# Mutating an antibody Fv against an ELMO domain-containing protein

The target was an ELMO domain-containing protein from flowering plants (Mesangiospermae), possibly just one domain of it.

Target sequence: MFLCIITESFQRLLNKQDGHRAEWEYPFAVAGINISFMLTQMLDLKAGYPSSLSGICFLQLLEDDEMAFDNLFCVAFQMMDAQWLAKRATYMEFNDVLKSTRMELELELALEGISSVKDLPAYNLLR

Starting Fv: VH: QVQLVQSGAEVKKPGESVKVSCKASGYTSTKRPIHWVRQAPGQGLEWMGWIVPNNGKKQYNEKFKGRVTITADKSTSTAYMELSSLRSEDTAVYYCARIAVGVQYWGQGTTVTVSS VL: DIQMTQSPSSLSASVGDRVTITCKASQNIYIYLAWYQQKPGKAPKLLISSANILGSGVPSRFSGSGSGTDFTLTISSLQPEDFATYFCQQIYRLPFTFGQGTKVEIK

This is the structural model for those sequences.
């Protein structure tokens, strides 16, 4: 089920209609690696337990659902794409868009009432 | 409507312990932290620690070095903060809080007075 | 610990005035800053989350701005009910430290 959602999301990213495809292909591959690393860092387990509210919330999602990392990855990827388009970003702005995506994701994780990845407002981007 | 209701005021002597309760009502999630914050008379606010009631995970402000114990009983929707080896500097109002982006709920506060 | 320093420590203003309070963090806290209003004998009340997000039920005359280390709370037109002490708090890294407070008094 999630693989189908991921496939459709990636097809929309690959089929951007706004300009040169080469510009979008580069951020696509790099974005995936950086989002995976970002999610790992948000857990902040150096002291054995997250020290931020968003890290605690993310850990809770993982404890309840083994697919939470994969689902959150898909949500974060779509958030980054939306931020990229909203800023009309180029490759020179990659780190700024990634930072903006992280902050927006952390804000959503800290909202009251989030008990699963599906509860995140940004989950609607997968549909 | 979410409410946090705390136990009543306490008067203690130095060296004693105090245990403050914080009961949540209208509350639907035990997976998010309950925070404890104190405020000495005429002073600012000081974060003491938090607990996640669902799994009992907690973290403390190092300033309180083994004097603070935070617990929760999810069957009664109640969190507790116990402060031991009380000093006069521990005279303060103690708050529990649910802290989220855009929405927060605070208990009414519990005054703890430590005097000889 | 991340230190939060507010300016001014107190101020006097008239009803209708524009009031600005600043908060400076000792290190980058990005946008993870909240603003509170506190009246004597009451718990703090959330005004602003995440530097600029208005809390539920908070009047629109309150606004927040800033990121990184420098943050500002603005009251666009001070009302009689706004006489209180205002605190900032960073919610970036434990312990979640507060500023020392800014008392707003009527002139």
């Amino acid at each position: 089920m999630f693989l189908c959602i991921i496939t459709e999301s990636f097809q929309r990213l690959l089929n951007k209609q706004d300009g040169h495809r080469a510009e979008w292909e580069y951020p696509f591959a790099v974005a995936g690696i950086n989002i995976s690393f970002m999610l790992t860092q948000m857990l902040d387990l150096k002291a054995g337990y997250p020290s931020s509210l968003s890290g605690i919330c993310f850990l809770q999602l993982l404890e309840d659902d083994e697919m939470a990392f994969d689902n959150l990855f898909c949500v974060a990827f779509q958030m980054m794409d939306a931020q990229w388009l909203a800023k009309r970003a180029t490759y020179m702005e990659f780190n700024d868009v990634l930072k903006s995506t992280r902050m927006e994701l952390e804000l959503e994780l800290a909202l009251e009432g989030i008990s699963s990845v599906k509860d995140l407002p940004a989950y609607n981007l997968l549909r | 409507q979410v409410q946090l209701v705390q136990s009543g005021a306490e008067v203690k002597k130095p060296g004693e312990s105090v245990k403050v309760s914080c009961k949540a009502s209208g509350y639907t999630s035990t997976k998010r932290p309950i925070h404890w914050v104190r405020q000495a008379p005429g002073q600012g606010l000081e974060w003491m620690g938090w607990i996640v009631p669902n799994n009992g995970k907690k973290q403390y402000n190092e300033k309180f070095k083994g004097r603070v114990t935070i617990t929760a009983d999810k069957s009664t929707s109640t969190a507790y903060m116990e402060l031991s080896s009380l000093r006069s500097e521990d005279t303060a109002v103690y708050y529990c809080a649910r802290i989220a982006v855009g929405v927060q709920y605070w208990g009414q506060g519990t005054t703890v007075t430590v005097s000889s | 610990d991340i230190q939060m320093t507010q300016s001014p420590s107190s101020l006097s203003a008239s009803v209708g005035d524009r009031v600005t309070i600043t908060c400076k963090a000792s290190q980058n806290i990005y946008i993870y800053l909240a603003w509170y209003q506190q009246k004597p004998g009451k718990a703090p009340k959330l005004l602003i989350s995440s530097a600029n997000i208005l809390g539920s039920g908070v009047p629109s005359r309150f606004s927040g701005s800033g990121s990184g280390t420098d943050f500002t709370l603005t009251i666009s037109s001070l009302q009689p009910e706004d006489f209180a002490t205002y605190f900032c708090q960073q919610i970036y890294r434990l312990p979640f430290t507060f500023g020392q407070g800014t008392k707003v008094e009527i002139k």

HC and LC mark the antibody's heavy and light chains, each numbered sequentially; residues without either tag belong to the target. The site comprised two helical stretches, L53 to D64 and K99 to A110, and the adjoining loops, Y49 to S52 and L111 to S115. Initially, the HC covered the first helix and both loops, while the LC met the second helix and S51.

Every structure here, like every gain, loss or tie, was computed rather than measured.

## Trial 1: HC V to F at position 52, LC I to Y at position 31

HC V52, in CDR-H2, rested against I56, and LC I31, in CDR-L1, against M103 and L107. If tested, this pair should come out far behind the running best, then the starting design.

No reliable bound structure emerged. Either aromatic ring may have been too bulky against its helix.

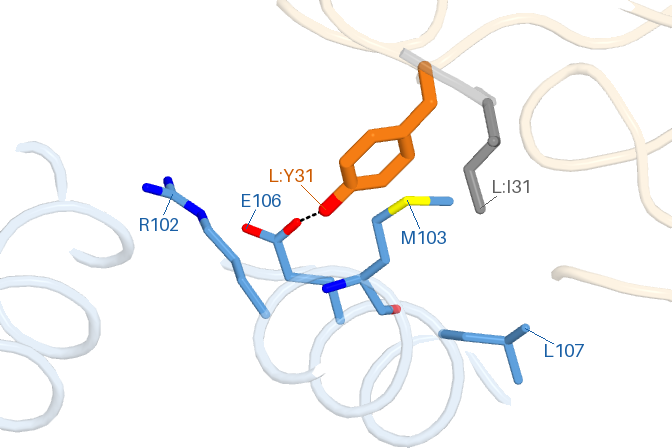
LC I to Y at position 31 near M103 and L107, with the old side chain gray, the new one orange and target residues blue. Here and below, any dashes link polar atoms that lie close in one sampled model; some don't hold up in repeat predictions, and the text doesn't count them.

## Trial 2: HC R to K at position 32, V to I at 52, N to S at 55

HC R32, in CDR-H1, touched C57 and hydrogen-bonded to the I114 backbone. HC V52 lay on I56, and HC N55 only grazed Y49 and E63. Together, the mutations likely made a tighter binder, and they became the running best.

HC K32 bonded to the backbones of L111 and I114, HC I52 packed against Q60, and HC S55 hydrogen-bonded to E63. The added polar bonds plausibly helped, though this trial could not apportion credit.

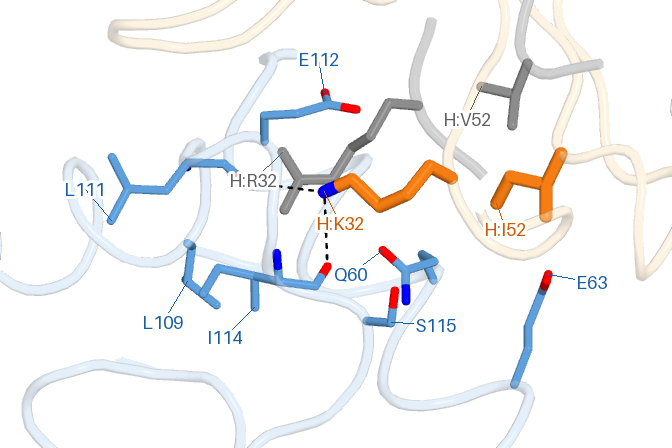
HC R to K at position 32 and V to I at position 52, with Q60, E63, L111 and I114.

## Trial 3: LC Y to E at position 30

By this point, LC Y30 in CDR-L1 had no stable contact with the target. The predicted binding outcome against the running best was a gain, and the mutation was carried forward.

LC E30 formed a salt bridge with R102. Replacing an idle ring with a complementary charge apparently outweighed any repulsion from nearby E106.

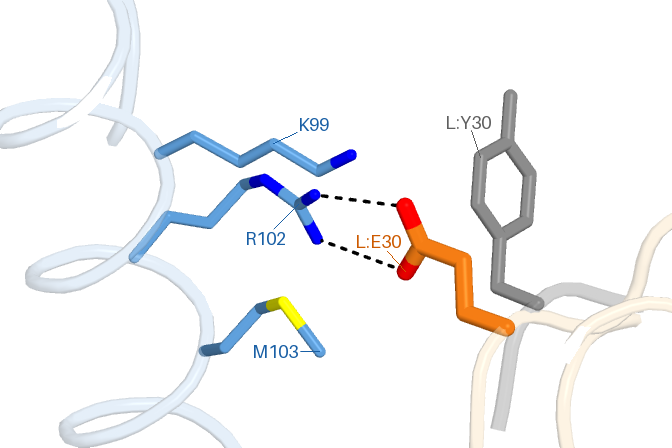
LC Y to E at position 30, beside K99, R102 and M103.

## Trial 4: LC I to T at position 91, L to K at 94

In CDR-L3, LC I91 brushed L53, while LC L94 packed against S51 and I56 and shared a backbone hydrogen bond with S51. In a test, this variant should fall far behind the running best.

Its binding position was uncertain. Both mutations put polar groups near hydrophobic target residues, where shedding water could have been costly.

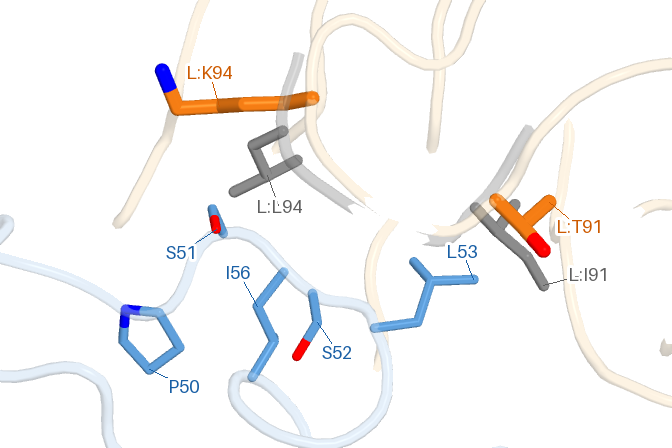
LC L to K at position 94 and I to T at position 91, with S51, L53 and I56.

## Trial 5: HC K to S at position 31, I to T at 99, Y to H at 105

HC K31, in CDR-H1, lay against D64. In CDR-H3, HC I99 skimmed L53 and HC Y105 leaned on E112. The set likely made a much looser binder than the running best.

No dependable complex was obtained. Losing a positive charge beside D64 may have hurt, as may disturbing CDR-H3.

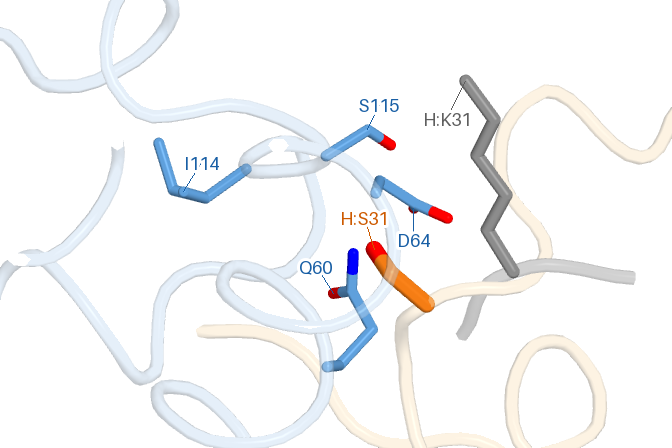
HC K to S at position 31, overlaid on the earlier design's pose, near Q60, D64 and S115.

## Trial 6: HC P to A at position 33, LC Y to F at position 32

HC P33, in CDR-H1, sat against I56, and LC Y32, in CDR-L1, hydrogen-bonded to E106. The computed binding outcome was a gain, making this the new running best.

HC A33 made a backbone hydrogen bond to Q60, perhaps because alanine has the amide hydrogen that proline lacks. LC F32 gave up the hydroxyl bond but packed against E106 and L107. Either mutation could have supplied the benefit.

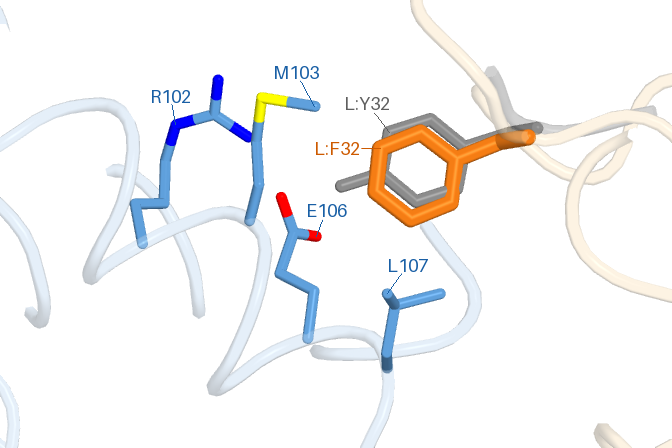
LC Y to F at position 32, facing M103, E106 and L107.

## Trial 7: HC N to K at position 54, LC E to S at position 30

HC N54, in CDR-H2, hydrogen-bonded to E63. LC E30 paired with R102 and touched M103, close to the like-charged E106. If tested, the variant should come out level with the running best. It was not kept.

HC K54 formed a salt bridge with D64, while LC S30 lost the one with R102. The two effects may have cancelled.

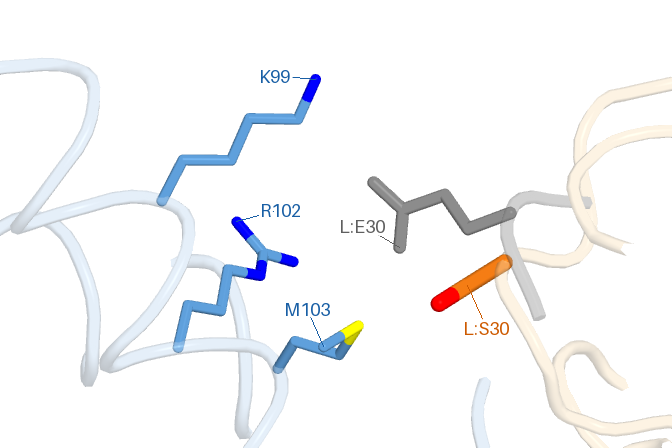
LC E to S at position 30, near K99, R102 and M103.

## Trial 8: HC K to M at position 32, LC F to Y at 32, LC L to N at 94

HC K32 bonded to the E112 and I114 backbones, and LC F32 lay on E106 and L107. LC L94 nestled against P50, S51, S52 and I56. These mutations likely left a far looser binder than the running best.

HC M32 touched S115 instead, and LC Y32 regained its E106 bond but left L107. LC N94 held only S51, retaining the backbone bond. Reduced hydrophobic packing was one plausible cause.

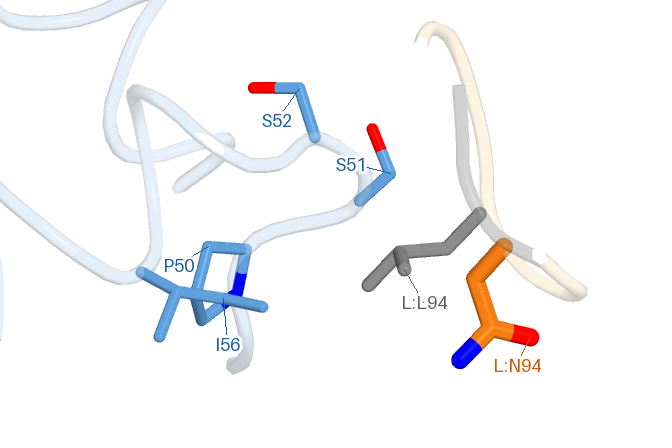
LC L to N at position 94, with P50, S51, S52 and I56.

## Trial 9: HC K to H at position 57

HC K57, in CDR-H2, formed a salt bridge with E63. The predicted binding outcome was a wash, so the running best stood.

HC H57 scarcely reached E63. The bridge seemed dispensable, perhaps because HC N54 and HC S55 already engaged that carboxylate.

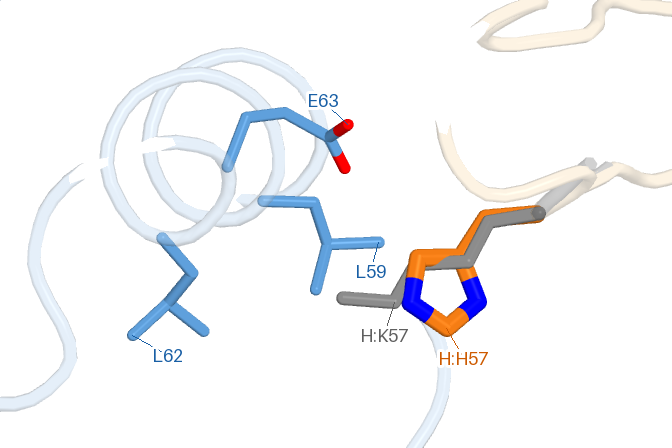
HC K to H at position 57, near L59, L62 and E63.

## Trial 10: HC H to Q at position 35, LC I to F at 31, LC L to Y at 94

HC H35, in CDR-H1, grazed I56. LC I31 rested on M103 and L107, and LC L94 on P50 to S52 and I56. If tested, this combination should trail the running best by a wide margin.

It yielded no trustworthy binding arrangement. As in trial 1, an aromatic at LC position 31 accompanied that result, suggesting limited room without proving it.

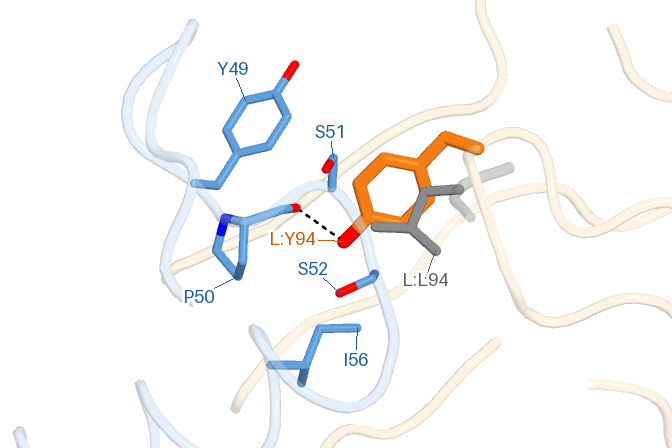
LC L to Y at position 94, beside Y49 to S52 and I56.

## Trial 11: HC N to Q at position 54, LC I to A at position 91

HC N54 hydrogen-bonded to E63, while LC I91 made only glancing contact with L53. The pair likely made a looser binder than the running best.

HC Q54 lost the bond, and LC A91 remained marginal. LC I31 and LC F32 also slipped off L107. The longer amide may have fitted poorly, or the alanine may have given the LC loops less support.

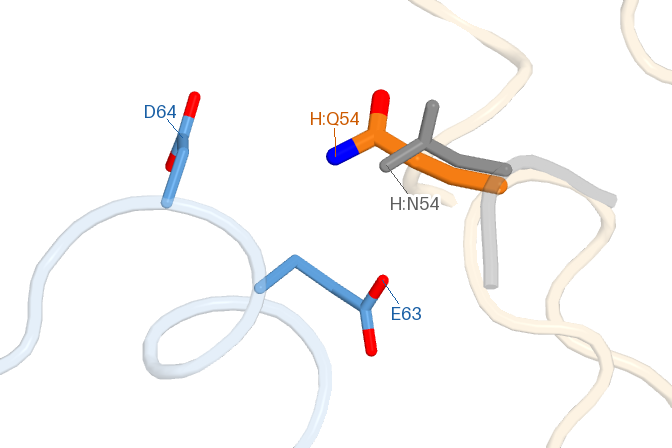
HC N to Q at position 54, with E63 and D64.

## Trial 12: HC H to F at position 35, HC A to H at 100, LC L to Y at 94

HC H35 brushed I56, HC A100 in CDR-H3 touched E112, and LC L94 lay against P50 to S52 and I56. Against the running best, the modelled binding outcome was a loss.

HC F35 packed against I56 and HC H100 stayed on E112, but LC Y94 retained only S51. The ring probably fitted this spot less well than leucine, though the other mutations may have contributed.

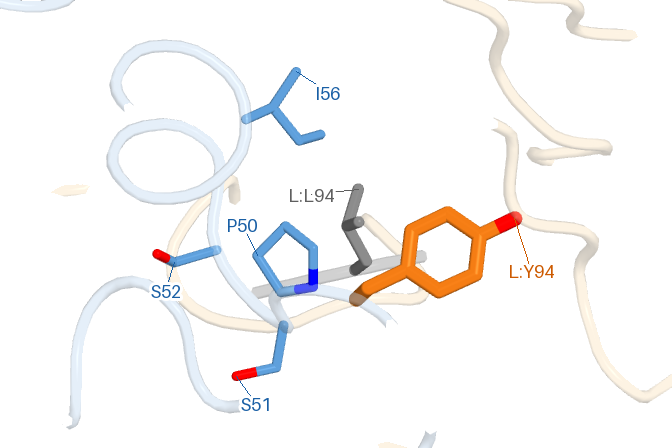
LC L to Y at position 94, near P50, S51, S52 and I56.

## Trial 13: HC I to V at position 52

HC I52 packed against L59, Q60 and E63. If tested, this reversion should come out behind the running best.

HC V52, one carbon smaller, hardly reached Q60 and E63. This lone mutation suggested that isoleucine's extra reach mattered.

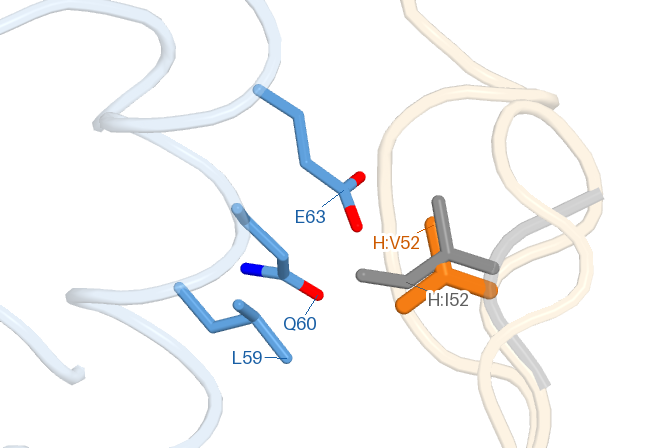
HC I to V at position 52, facing L59, Q60 and E63.

## Trial 14: HC A to N at position 33, S to K at 55

HC A33 bonded to Q60 through its backbone, and HC S55 to E63 through both backbone and side chain. The mutations likely gave a much looser binder than the running best.

HC N33 still hydrogen-bonded to Q60, but HC K55 merely lay against E63. Small residues may have allowed a close approach that an opposite charge could not replace.

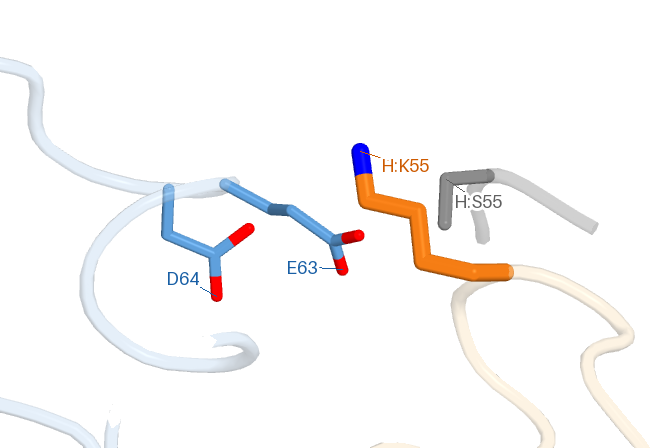
HC S to K at position 55, beside E63 and D64.

## Trial 15: HC K to L at position 32

HC K32 hydrogen-bonded to the backbones of E112 and I114. The predicted binding outcome was a wash, leaving the running best unchanged.

HC L32 rested against G113 and S115. Packing apparently compensated for the lost bonds.

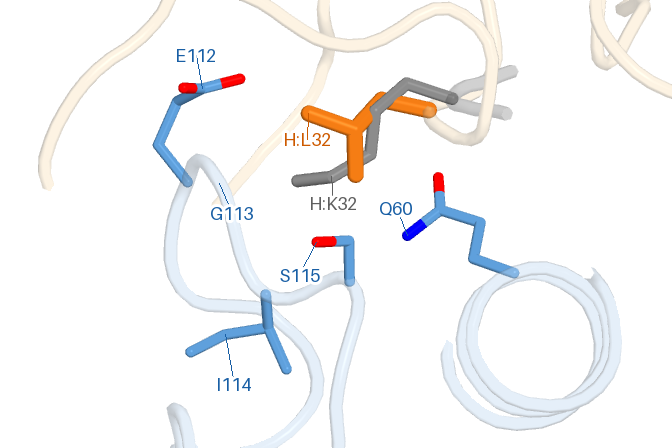
HC K to L at position 32, with E112, G113, I114 and S115.

## What the target wants from a binder

The overall best came from trial 6. It had a confidently modelled interface and was predicted to bind far better than the start. Its HC carried K32, A33, I52 and S55, and its LC carried E30 and F32.

Final sequence: VH: QVQLVQSGAEVKKPGESVKVSCKASGYTSTKKAIHWVRQAPGQGLEWMGWIIPNSGKKQYNEKFKGRVTITADKSTSTAYMELSSLRSEDTAVYYCARIAVGVQYWGQGTTVTVSS VL: DIQMTQSPSSLSASVGDRVTITCKASQNIEIFLAWYQQKPGKAPKLLISSANILGSGVPSRFSGSGSGTDFTLTISSLQPEDFATYFCQQIYRLPFTFGQGTKVEIK

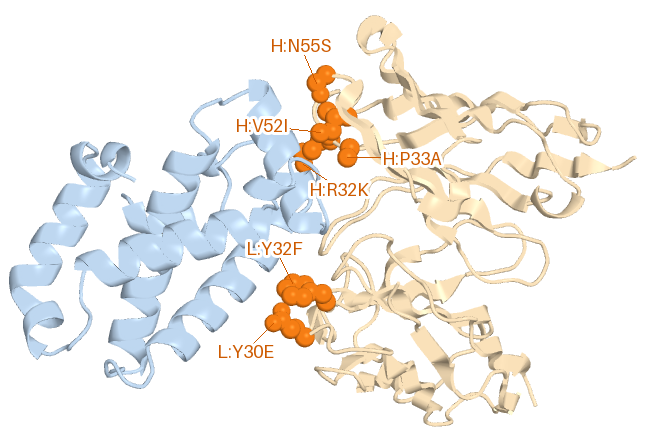
The final complex, with the target pale blue, the binder pale orange and side chains differing from the start as orange spheres.

Along the first helix, the predictions favored isoleucine at HC position 52, beside HC W50, for packing. They also favored compact hydrogen-bonding residues at HC A33, N54 and S55, facing Q60 and E63. HC K31 supplied a positive charge for D64.

In the loop beyond the second helix, HC R98 paired with E112 and HC V101 gripped A110 and L111, although neither was varied. HC position 32 accepted lysine or leucine, and HC position 57, by E63, lysine or histidine.

On the LC, the predictions favored E30 opposite R102, nonpolar I31 and F32 over M103 and L107, and L94 between the P50 loop and I56. They argued against valine at HC position 52. More tentatively, since these mutations never came alone, they disfavored aromatics at LC position 31, lysine, asparagine or tyrosine at LC position 94, smaller residues at LC position 91, and larger ones at HC positions 33 and 55.